Student: The target is a pyridoxamine 5'-phosphate oxidase-related FMN-binding protein from Cyclobacterium.

Target sequence: MSGDKLFNEKTIAELKELAESIQFAIMGTKLKSLPPHFIPMTTKEVDENGSIWFLSSEKSTHNQNIIEDNNLQLIYSNPEDMKFLTVYGQAIIYKGSVILERFYDSKVDGIWFNGIGDPDLTAIKVVPTEVHYWDKTKGELINLIKVGKESIAAIQPEPTFKENFNP

Starting minibinder: GLQKLNVTLEYLDGSVKKFEESGIETSSKIVYDEDGTVRIYFKDADGKKIKYEFKNVKSVDADVEIIN

Backbone model:
Amino acid sequence: MSGDKLFNEKTIAELKELAESIQFAIMGTKLKSLPPHFIPMTTKEVDENGSIWFLSSEKSTHNQNIIEDNNLQLIYSNPEDMKFLTVYGQAIIYKGSVILERFYDSKVDGIWFNGIGDPDLTAIKVVPTEVHYWDKTKGELINLIKVGKESIAAIQPEPTFKENFNP
Amino acid sequence: GLQKLNVTLEYLDGSVKKFEESGIETSSKIVYDEDGTVRIYFKDADGKKIKYEFKNVKSVDADVEIIN
Repeated sequence: MSGDKLFNEKTIAELKELAESIQFAIMGTKLKSLPPHFIPMTTKEVDENGSIWFLSSEKSTHNQNIIEDNNLQLIYSNPEDMKFLTVYGQAIIYKGSVILERFYDSKVDGIWFNGIGDPDLTAIKVVPTEVHYWDKTKGELINLIKVGKESIAAIQPEPTFKENFNP
Repeated sequence: GLQKLNVTLEYLDGSVKKFEESGIETSSKIVYDEDGTVRIYFKDADGKKIKYEFKNVKSVDADVEIIN
């Protein structure tokens, strides 16, 4: 395996902590539409490469939107802890029980699906390209991942981008 | 922007091969059938839907990159 990870381990760990602790994301698809389509989604895992995984129905509107345009926006919000995370990325839909064995938990997911063999069951892998989180100490959004910098920063120890919030 | 799809296929005989496709508009879906067949779907730069098929696959992993 080559050593071309997209993100450094510190960046992945920060993303994983935020996304998995908040757990619920609002997923925006069909981003060129006004309005885009938004739906709540439960985070299954941020993997060792920084990709974010979800289980989803193949027949859902958001799955069908991803087929036509795989760009999407995730929004995580925990106002009690003042934790906010936004993830722009590209999705890949996985179908087939072999791939899904990694993420399917019958105790948790059995209320939505008829087992790992459910014909509607898919996984969505989101590969982040631009990520911001809220730093309550500084009172600003901090860029954690930006396109091209993390590809270069796989050689560098961590991302250095900041993005001022400017509505 | 355009994307690069990177797919790593491990075959039943233990061999590993990489499939790479640059200049794609979107990567949509990977389907892994119980018979070891993997189908990969994406749109090229012109929006044309493309399908590739690989047989005797033990495992598959895919990523995308933004091309600048």

Tutor: Every structure and outcome here is a computed prediction, not a laboratory measurement.

Student: True or false: Q3D, K29M and D63A together weaken the binder's predicted binding.

Tutor: True, by a wide margin. In the parent, our best design so far, Q3 hydrogen-bonds to target N70, while K29 and D63 form salt bridges with target E58 and K125. Methionine and alanine cannot pair with those charges, which may matter, but the mutant has no reliable pose to inspect.

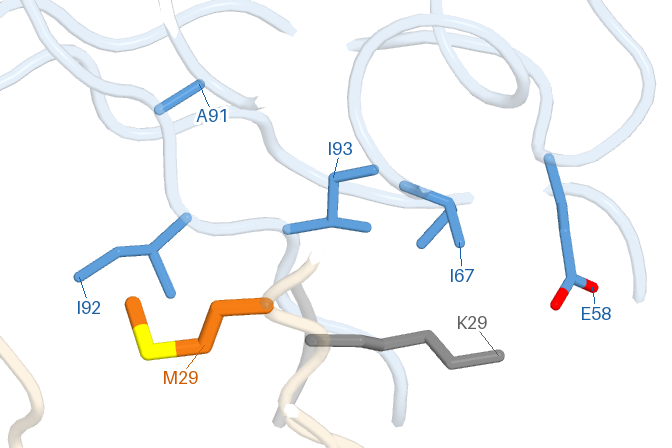
K29M overlaid on the parent's pose near target E58, I67 and I93, with the old side chain gray, the new one orange and target residues blue. The close-ups each come from a single predicted structure, whose polar contacts are dashed; the text counts only contacts that most of the models share.

Student: Is combining E21D, K29Y and Y32Q predicted to favor binding?

Tutor: Yes, and this becomes the parent. Binder Y29 trades lysine's salt bridge for a hydrogen bond to target E58 and still rests on I93. Binder Q32 keeps the backbone pairing with target K95, exchanging tyrosine's packing on V98 and I99 for contact with S97 and a hydrogen bond to V98's backbone. Binder position 21 makes no lasting contact, so the other replacements are likelier contributors.

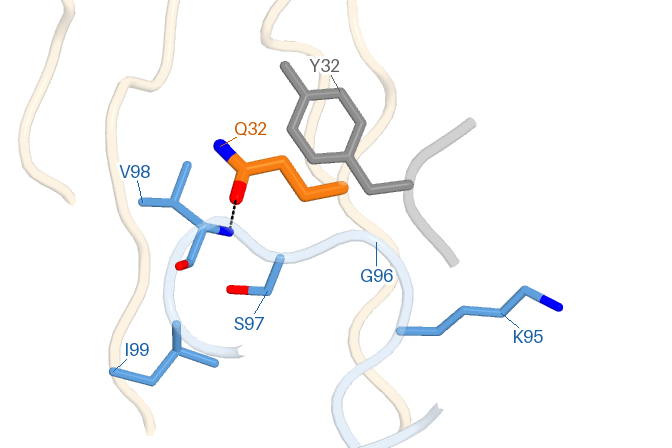
Y32Q beside target K95, S97, V98 and I99.

Student: Would the F19N, Y29F, Y41E mutant be expected to bind better or worse than the parent?

Tutor: Worse. Binder F29 packs against target I93 and K95 but lacks the hydroxyl that reached E58. Binder N19 gives up phenylalanine's contact with target P157, and position 41 has no stable contact either way. The pose also moves, so the hydroxyl is only one suspect.

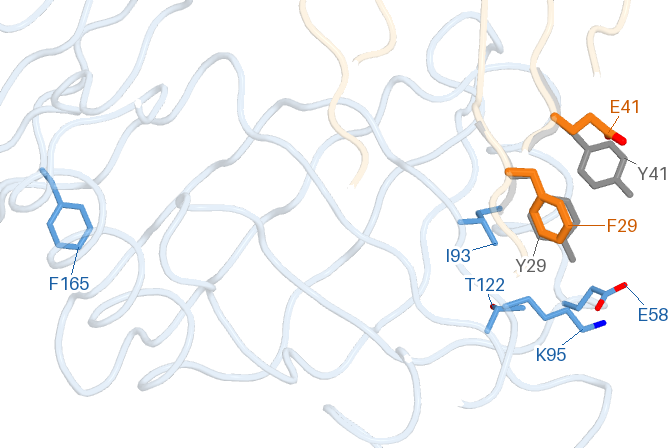
Y29F and Y41E, with target E58, I93, K95 and F165.

Student: If we make K49E, A62V and V64S, do we lose predicted affinity?

Tutor: Yes, it falls, and the binder repositions. Binder V62 preserves alanine's contacts, but the small, polar S64 only grazes target Q90 and I92, where valine packed. Binder E49 also loses the backbone pairing and packing with target F165. Either loss could contribute.

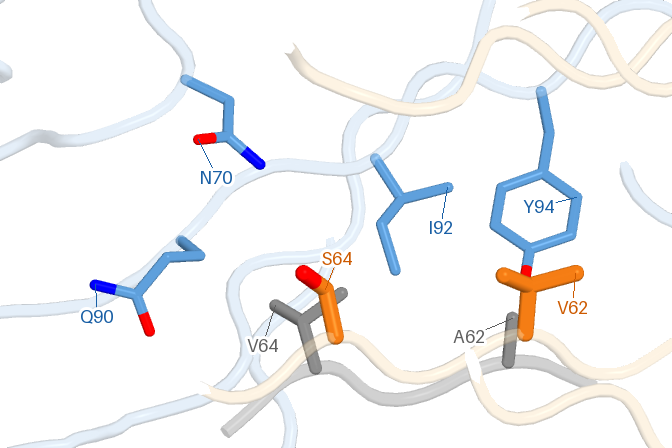
A62V and V64S near target Q90, I92 and Y94.

Student: True or false: Q32Y alone makes a weaker binder in the predictions.

Tutor: True. The restored tyrosine leans on target K95, but the hydrogen bonds to the backbones of K95 and V98 disappear. The pose shifts, and binder Y29 lets go of target E58. This isolates position 32: in this parent, a slender polar side chain seems to fit better than a ring.

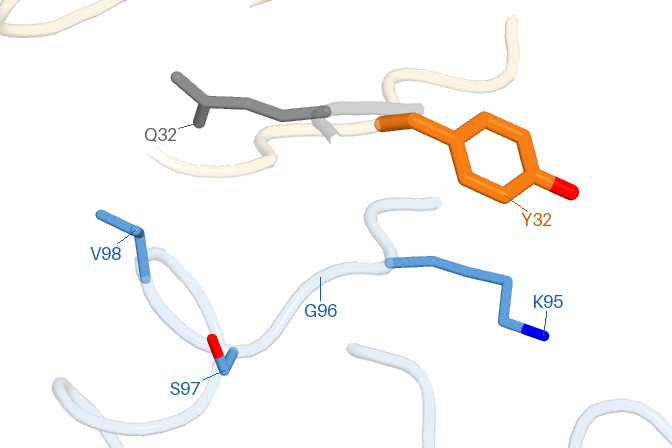
Q32Y alongside target K95 through V98.

Student: Do the predictions call K18H, E53M and A62L a favorable set?

Tutor: No, strongly unfavorable. Binder M53 keeps a backbone hydrogen bond to target T160 but loses glutamate's packing on F161. Binder position 18 remains peripheral, and L62 retains alanine's contacts with target I92, Y94 and K125. These modest differences don't explain so large a drop.

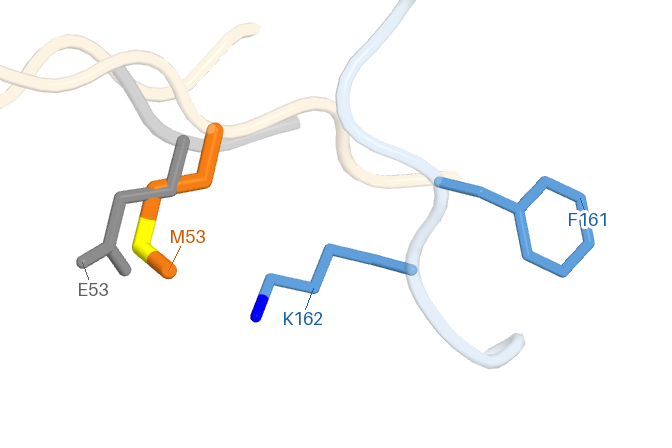
E53M next to target F161 and K162.

Student: Should L5V, K17Y and Y41V give better or worse modelled binding than the parent?

Tutor: Worse. Binder K17 lay against target P157, whereas tyrosine merely brushes E158, and binder T26 loses its hydrogen bond to target N70's backbone. Binder positions 5 and 41 have no lasting target contact, though shrinking them might disturb the binder's own fold.

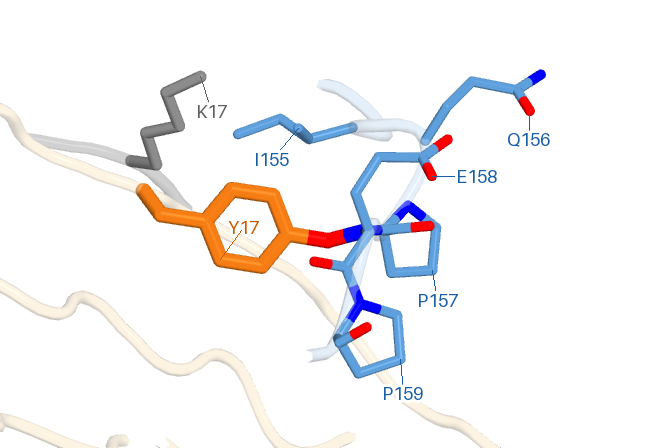
K17Y by target P157, E158 and P159.

Student: Do Q3R, Y29F and K55R cost us predicted affinity?

Tutor: Yes, a great deal, and no dependable pose emerges. In the parent, Q3 and Y29 hydrogen-bond to target N70 and E58, and K55 touches target T160. Removing the Y29 hydroxyl again accompanies a decline, but again with other replacements.

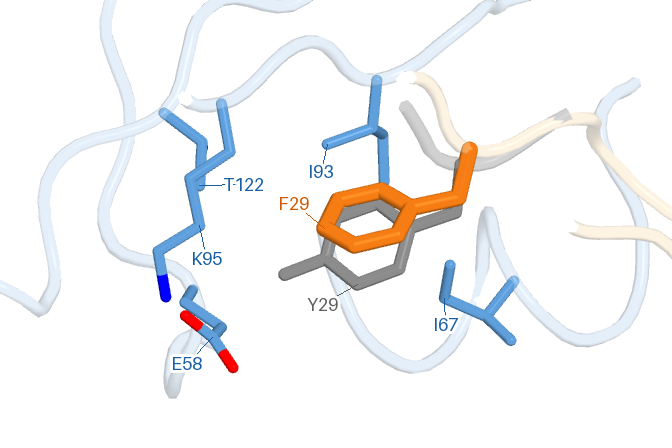
Y29F among target E58, I67, I93 and K95.

Student: True or false: E20A, A62I and D63S lower the computed binding strength.

Tutor: True, sharply. Binder S63 cannot keep aspartate's salt bridge to target K125. Binder I62 still packs on target I92 but loses the backbone hydrogen bond to Y94, and A20 loses one to target Q156. The binder settles differently, perhaps because its last strand is less well anchored.

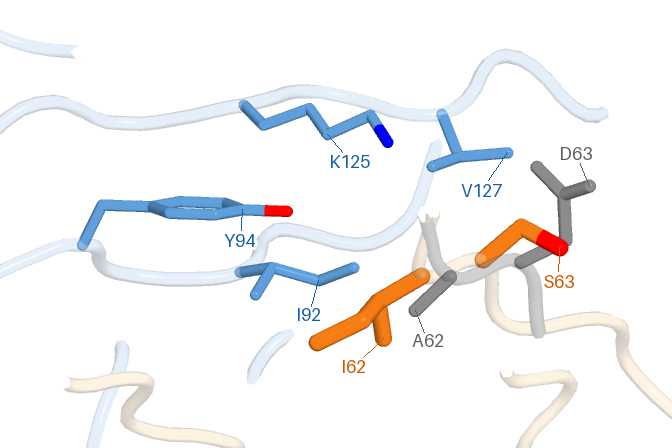
A62I and D63S overlaid near target I92, Y94, K125 and V127.

Student: Are Y41G, K55Y and D63H expected to help binding?

Tutor: No, they are very unfavorable, and the mutant cannot be placed with confidence. Histidine removes the binder's negative charge that paired with target K125, and tyrosine replaces the lysine against target T160. Glycine at binder position 41 may also destabilize its strand, so the cause stays open.

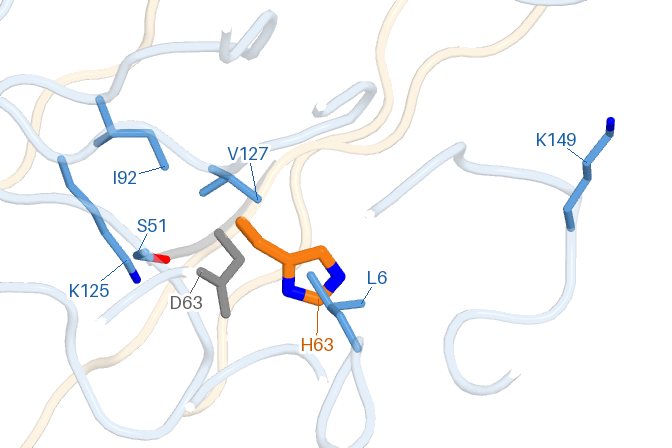
D63H near target I92, K125 and V127.

Student: Would E10I be predicted to bind better or worse than the parent?

Tutor: Neither; about the same. This position in the binder's first strand makes no sustained target contact as glutamate or isoleucine, so the added hydrophobic surface apparently finds no partner. The parent stays.

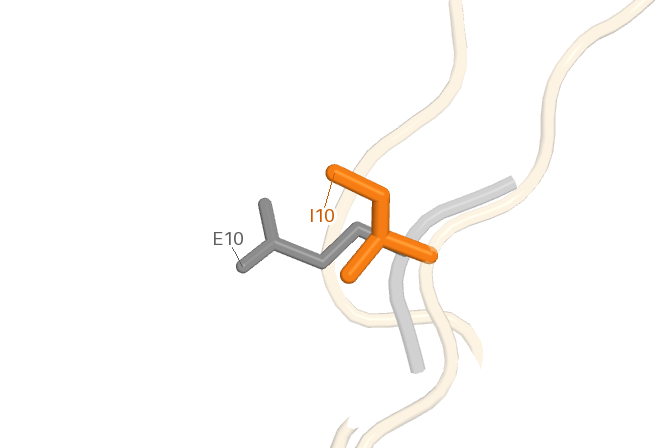
E10I, with no target residue near enough to draw.

Student: If we make K55T, does modelled affinity drop?

Tutor: No, it holds roughly level, and we keep the parent. The shorter threonine gives up the binder's contact with target T160, which suggests that contact contributes little.

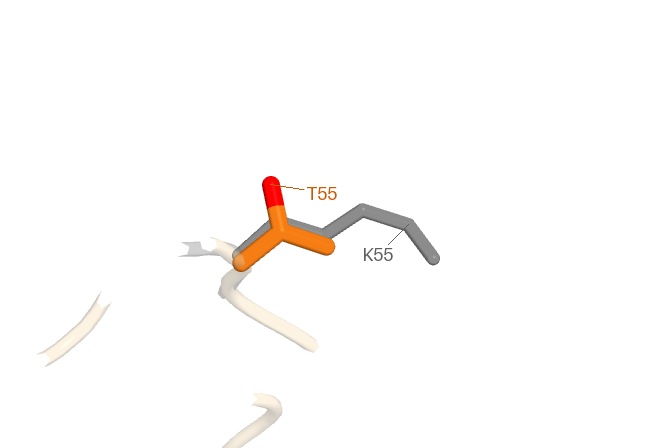
K55T in an overlay, with no target residue within drawing range.

Student: True or false: D63I by itself weakens predicted binding.

Tutor: True. Binder I63 gains packing on target V127 but forfeits the salt bridge to K125, and the pose changes. Hydrophobic contact apparently cannot make up for the charge pair. That fits the declines with alanine, serine and histidine here, though only isoleucine is tested alone.

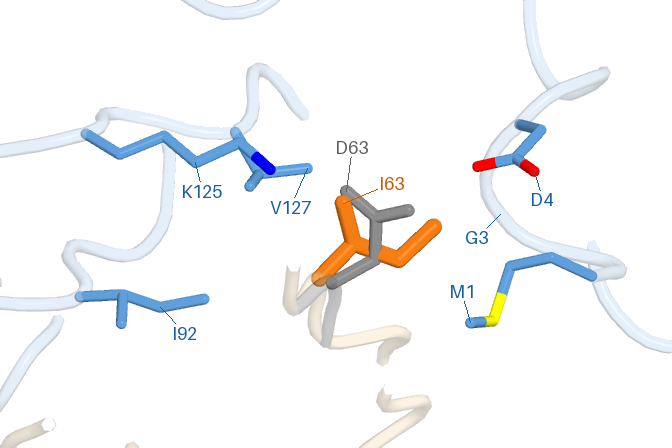
D63I overlaid beside target I92, K125 and V127.

Student: Is the combination of E25N, S28P and V64I favorable in the predictions?

Tutor: Yes, and it is the new parent. Binder N25 touches target D69 and hydrogen-bonds to N71, where glutamate had no regular partner and may have been repelled by D69. Binder P28 adds packing on target I92 while keeping the backbone bond to I93, and I64 covers target Q90 and I92 as valine did. Binder S27 now bonds to the backbones of target I67 and N70, as T26 releases N70's. Proline may stiffen this loop, but no single replacement can take the credit.

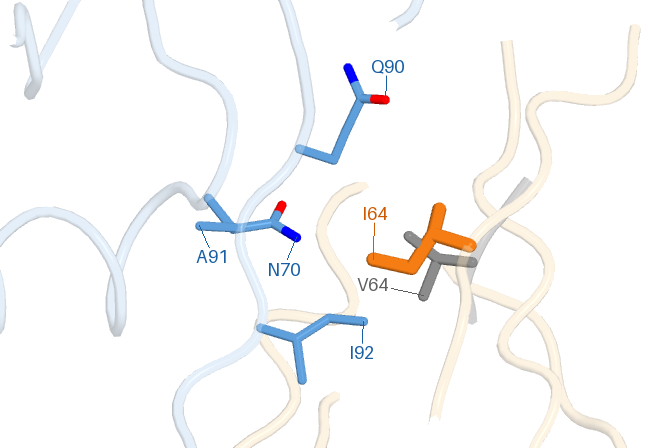
V64I overlaid near target N70, Q90 and I92.

Student: Would the Y52R mutant bind better or worse, according to the predictions?

Tutor: Better, so it is carried forward as the parent. Neither tyrosine nor arginine at this position in the binder's fifth strand makes a persistent target contact, so the contacts leave the gain unexplained.

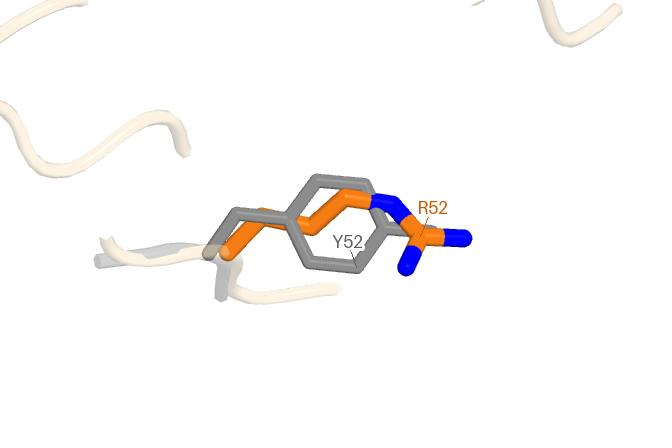
Y52R, with no target residue close enough to show.

Student: With Q3M, N25L and I66M, do we lose computed affinity?

Tutor: Yes, heavily. Binder M3 cannot reproduce glutamine's hydrogen bond to target N70, L25 leaves target D69, and M66 keeps target Q90 but loses T129. The pose moves, and binder S27 loses its bonds to the backbones of target I66 and I67. Nonpolar side chains at binder positions 3 and 25 may suit this polar loop poorly.

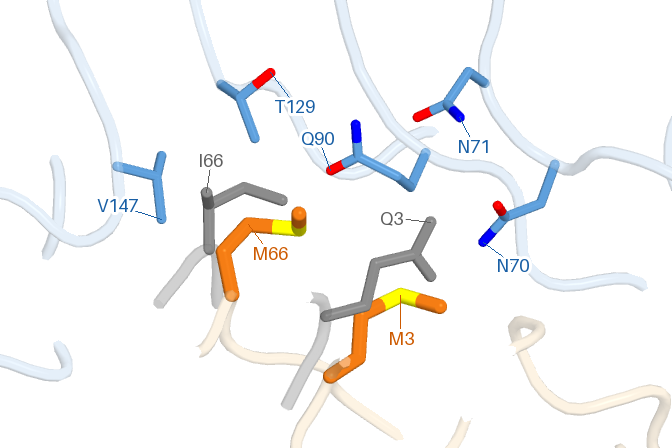
I66M and Q3M near target N70, Q90 and T129.

Student: True or false: S27N, V31L and V60A give a weaker predicted binder.

Tutor: True, much weaker. Binder S27 hydrogen-bonds to the backbones of target I66, I67 and N70, while asparagine keeps only the bond to I67, perhaps being too large for the niche. Binder K43 also loses its bond to target E68's backbone. Binder L31 gains packing on target K95, and position 60 stays marginal beside target Y94. S27N is a plausible cause, but it is not isolated.

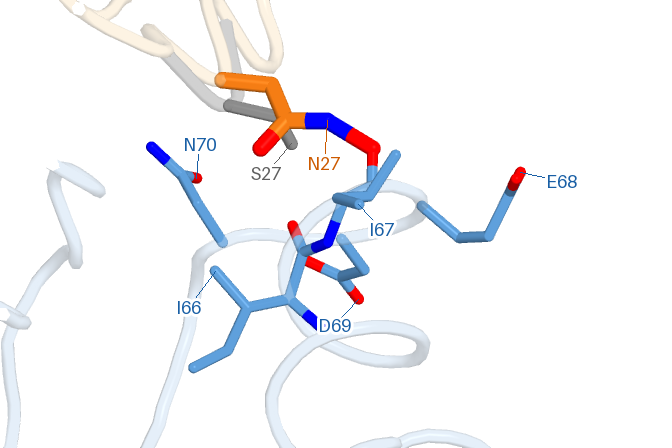
S27N against target I66 through N70.

Student: Are Q3N, P28S and E34H predicted to be favorable together?

Tutor: No, markedly unfavorable. Binder N3 still hydrogen-bonds to target N70 but no longer packs on Q90. Binder S28 keeps proline's contacts, and H34 gains one with target S97. Elsewhere, binder S27 and K43 lose bonds to the backbones of target N70 and E68, and binder E65 comes near the like-charged target D4. A looser loop without proline is one possible reading.

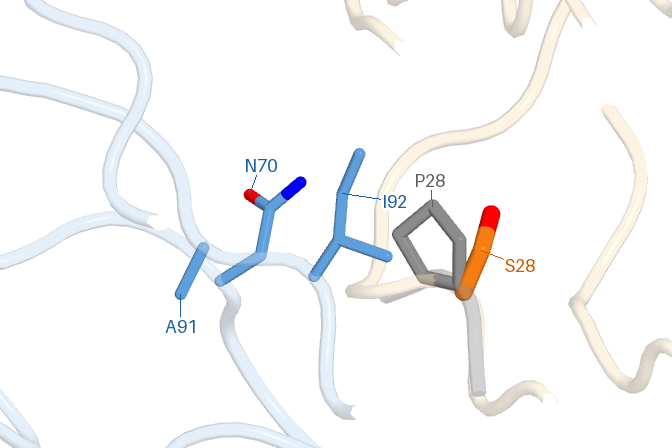
P28S beside target N70, A91 and I92.

Student: Which design comes out best overall?

Tutor: The one carrying E21D, E25N, S28P, K29Y, Y32Q, Y52R and V64I. It is predicted to bind far better than the start, with a confidently modelled interface.

Final sequence: GLQKLNVTLEYLDGSVKKFEDSGINTSPYIVQDEDGTVRIYFKDADGKKIKREFKNVKSVDADIEIIN

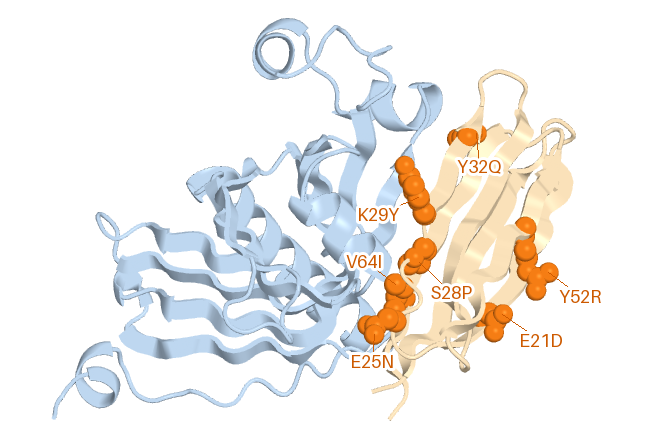
The final complex, with the target pale blue, the binder pale orange and side chains that differ from the start as orange spheres.

Student: So what does this target want from a binder?

Tutor: The predictions favor backbone pairing with the target's I93 to K95 strand, through binder P28, I30 and Q32. Glutamine beats tyrosine at binder position 32, and tyrosine at 29 offers both a ring for target I93 and a hydroxyl for E58. Around the target's I66 to N70 stretch, they favor polar partners: binder Q3, N25, a small S27, and K43.

On the binder's last strand, they favor a small A62, with backbone bonds to target Y94 and K125, and hydrophobic I64 and I66 over target Q90, I92 and T129. Acidic residues suit the approach to target K125. Binder D61 makes that salt bridge in the final model, and every replacement of D63 fares worse. Arginine is favored at binder position 52 for unclear reasons, while E10I and K55T matter little.

The clearest things to avoid are tyrosine at binder position 32 and loss of the acid at 63. The predictions also lean against replacing binder Q3, enlarging S27 or A62, removing the Y29 hydroxyl, and putting serine at 64, though those warnings rest on mutants with several replacements.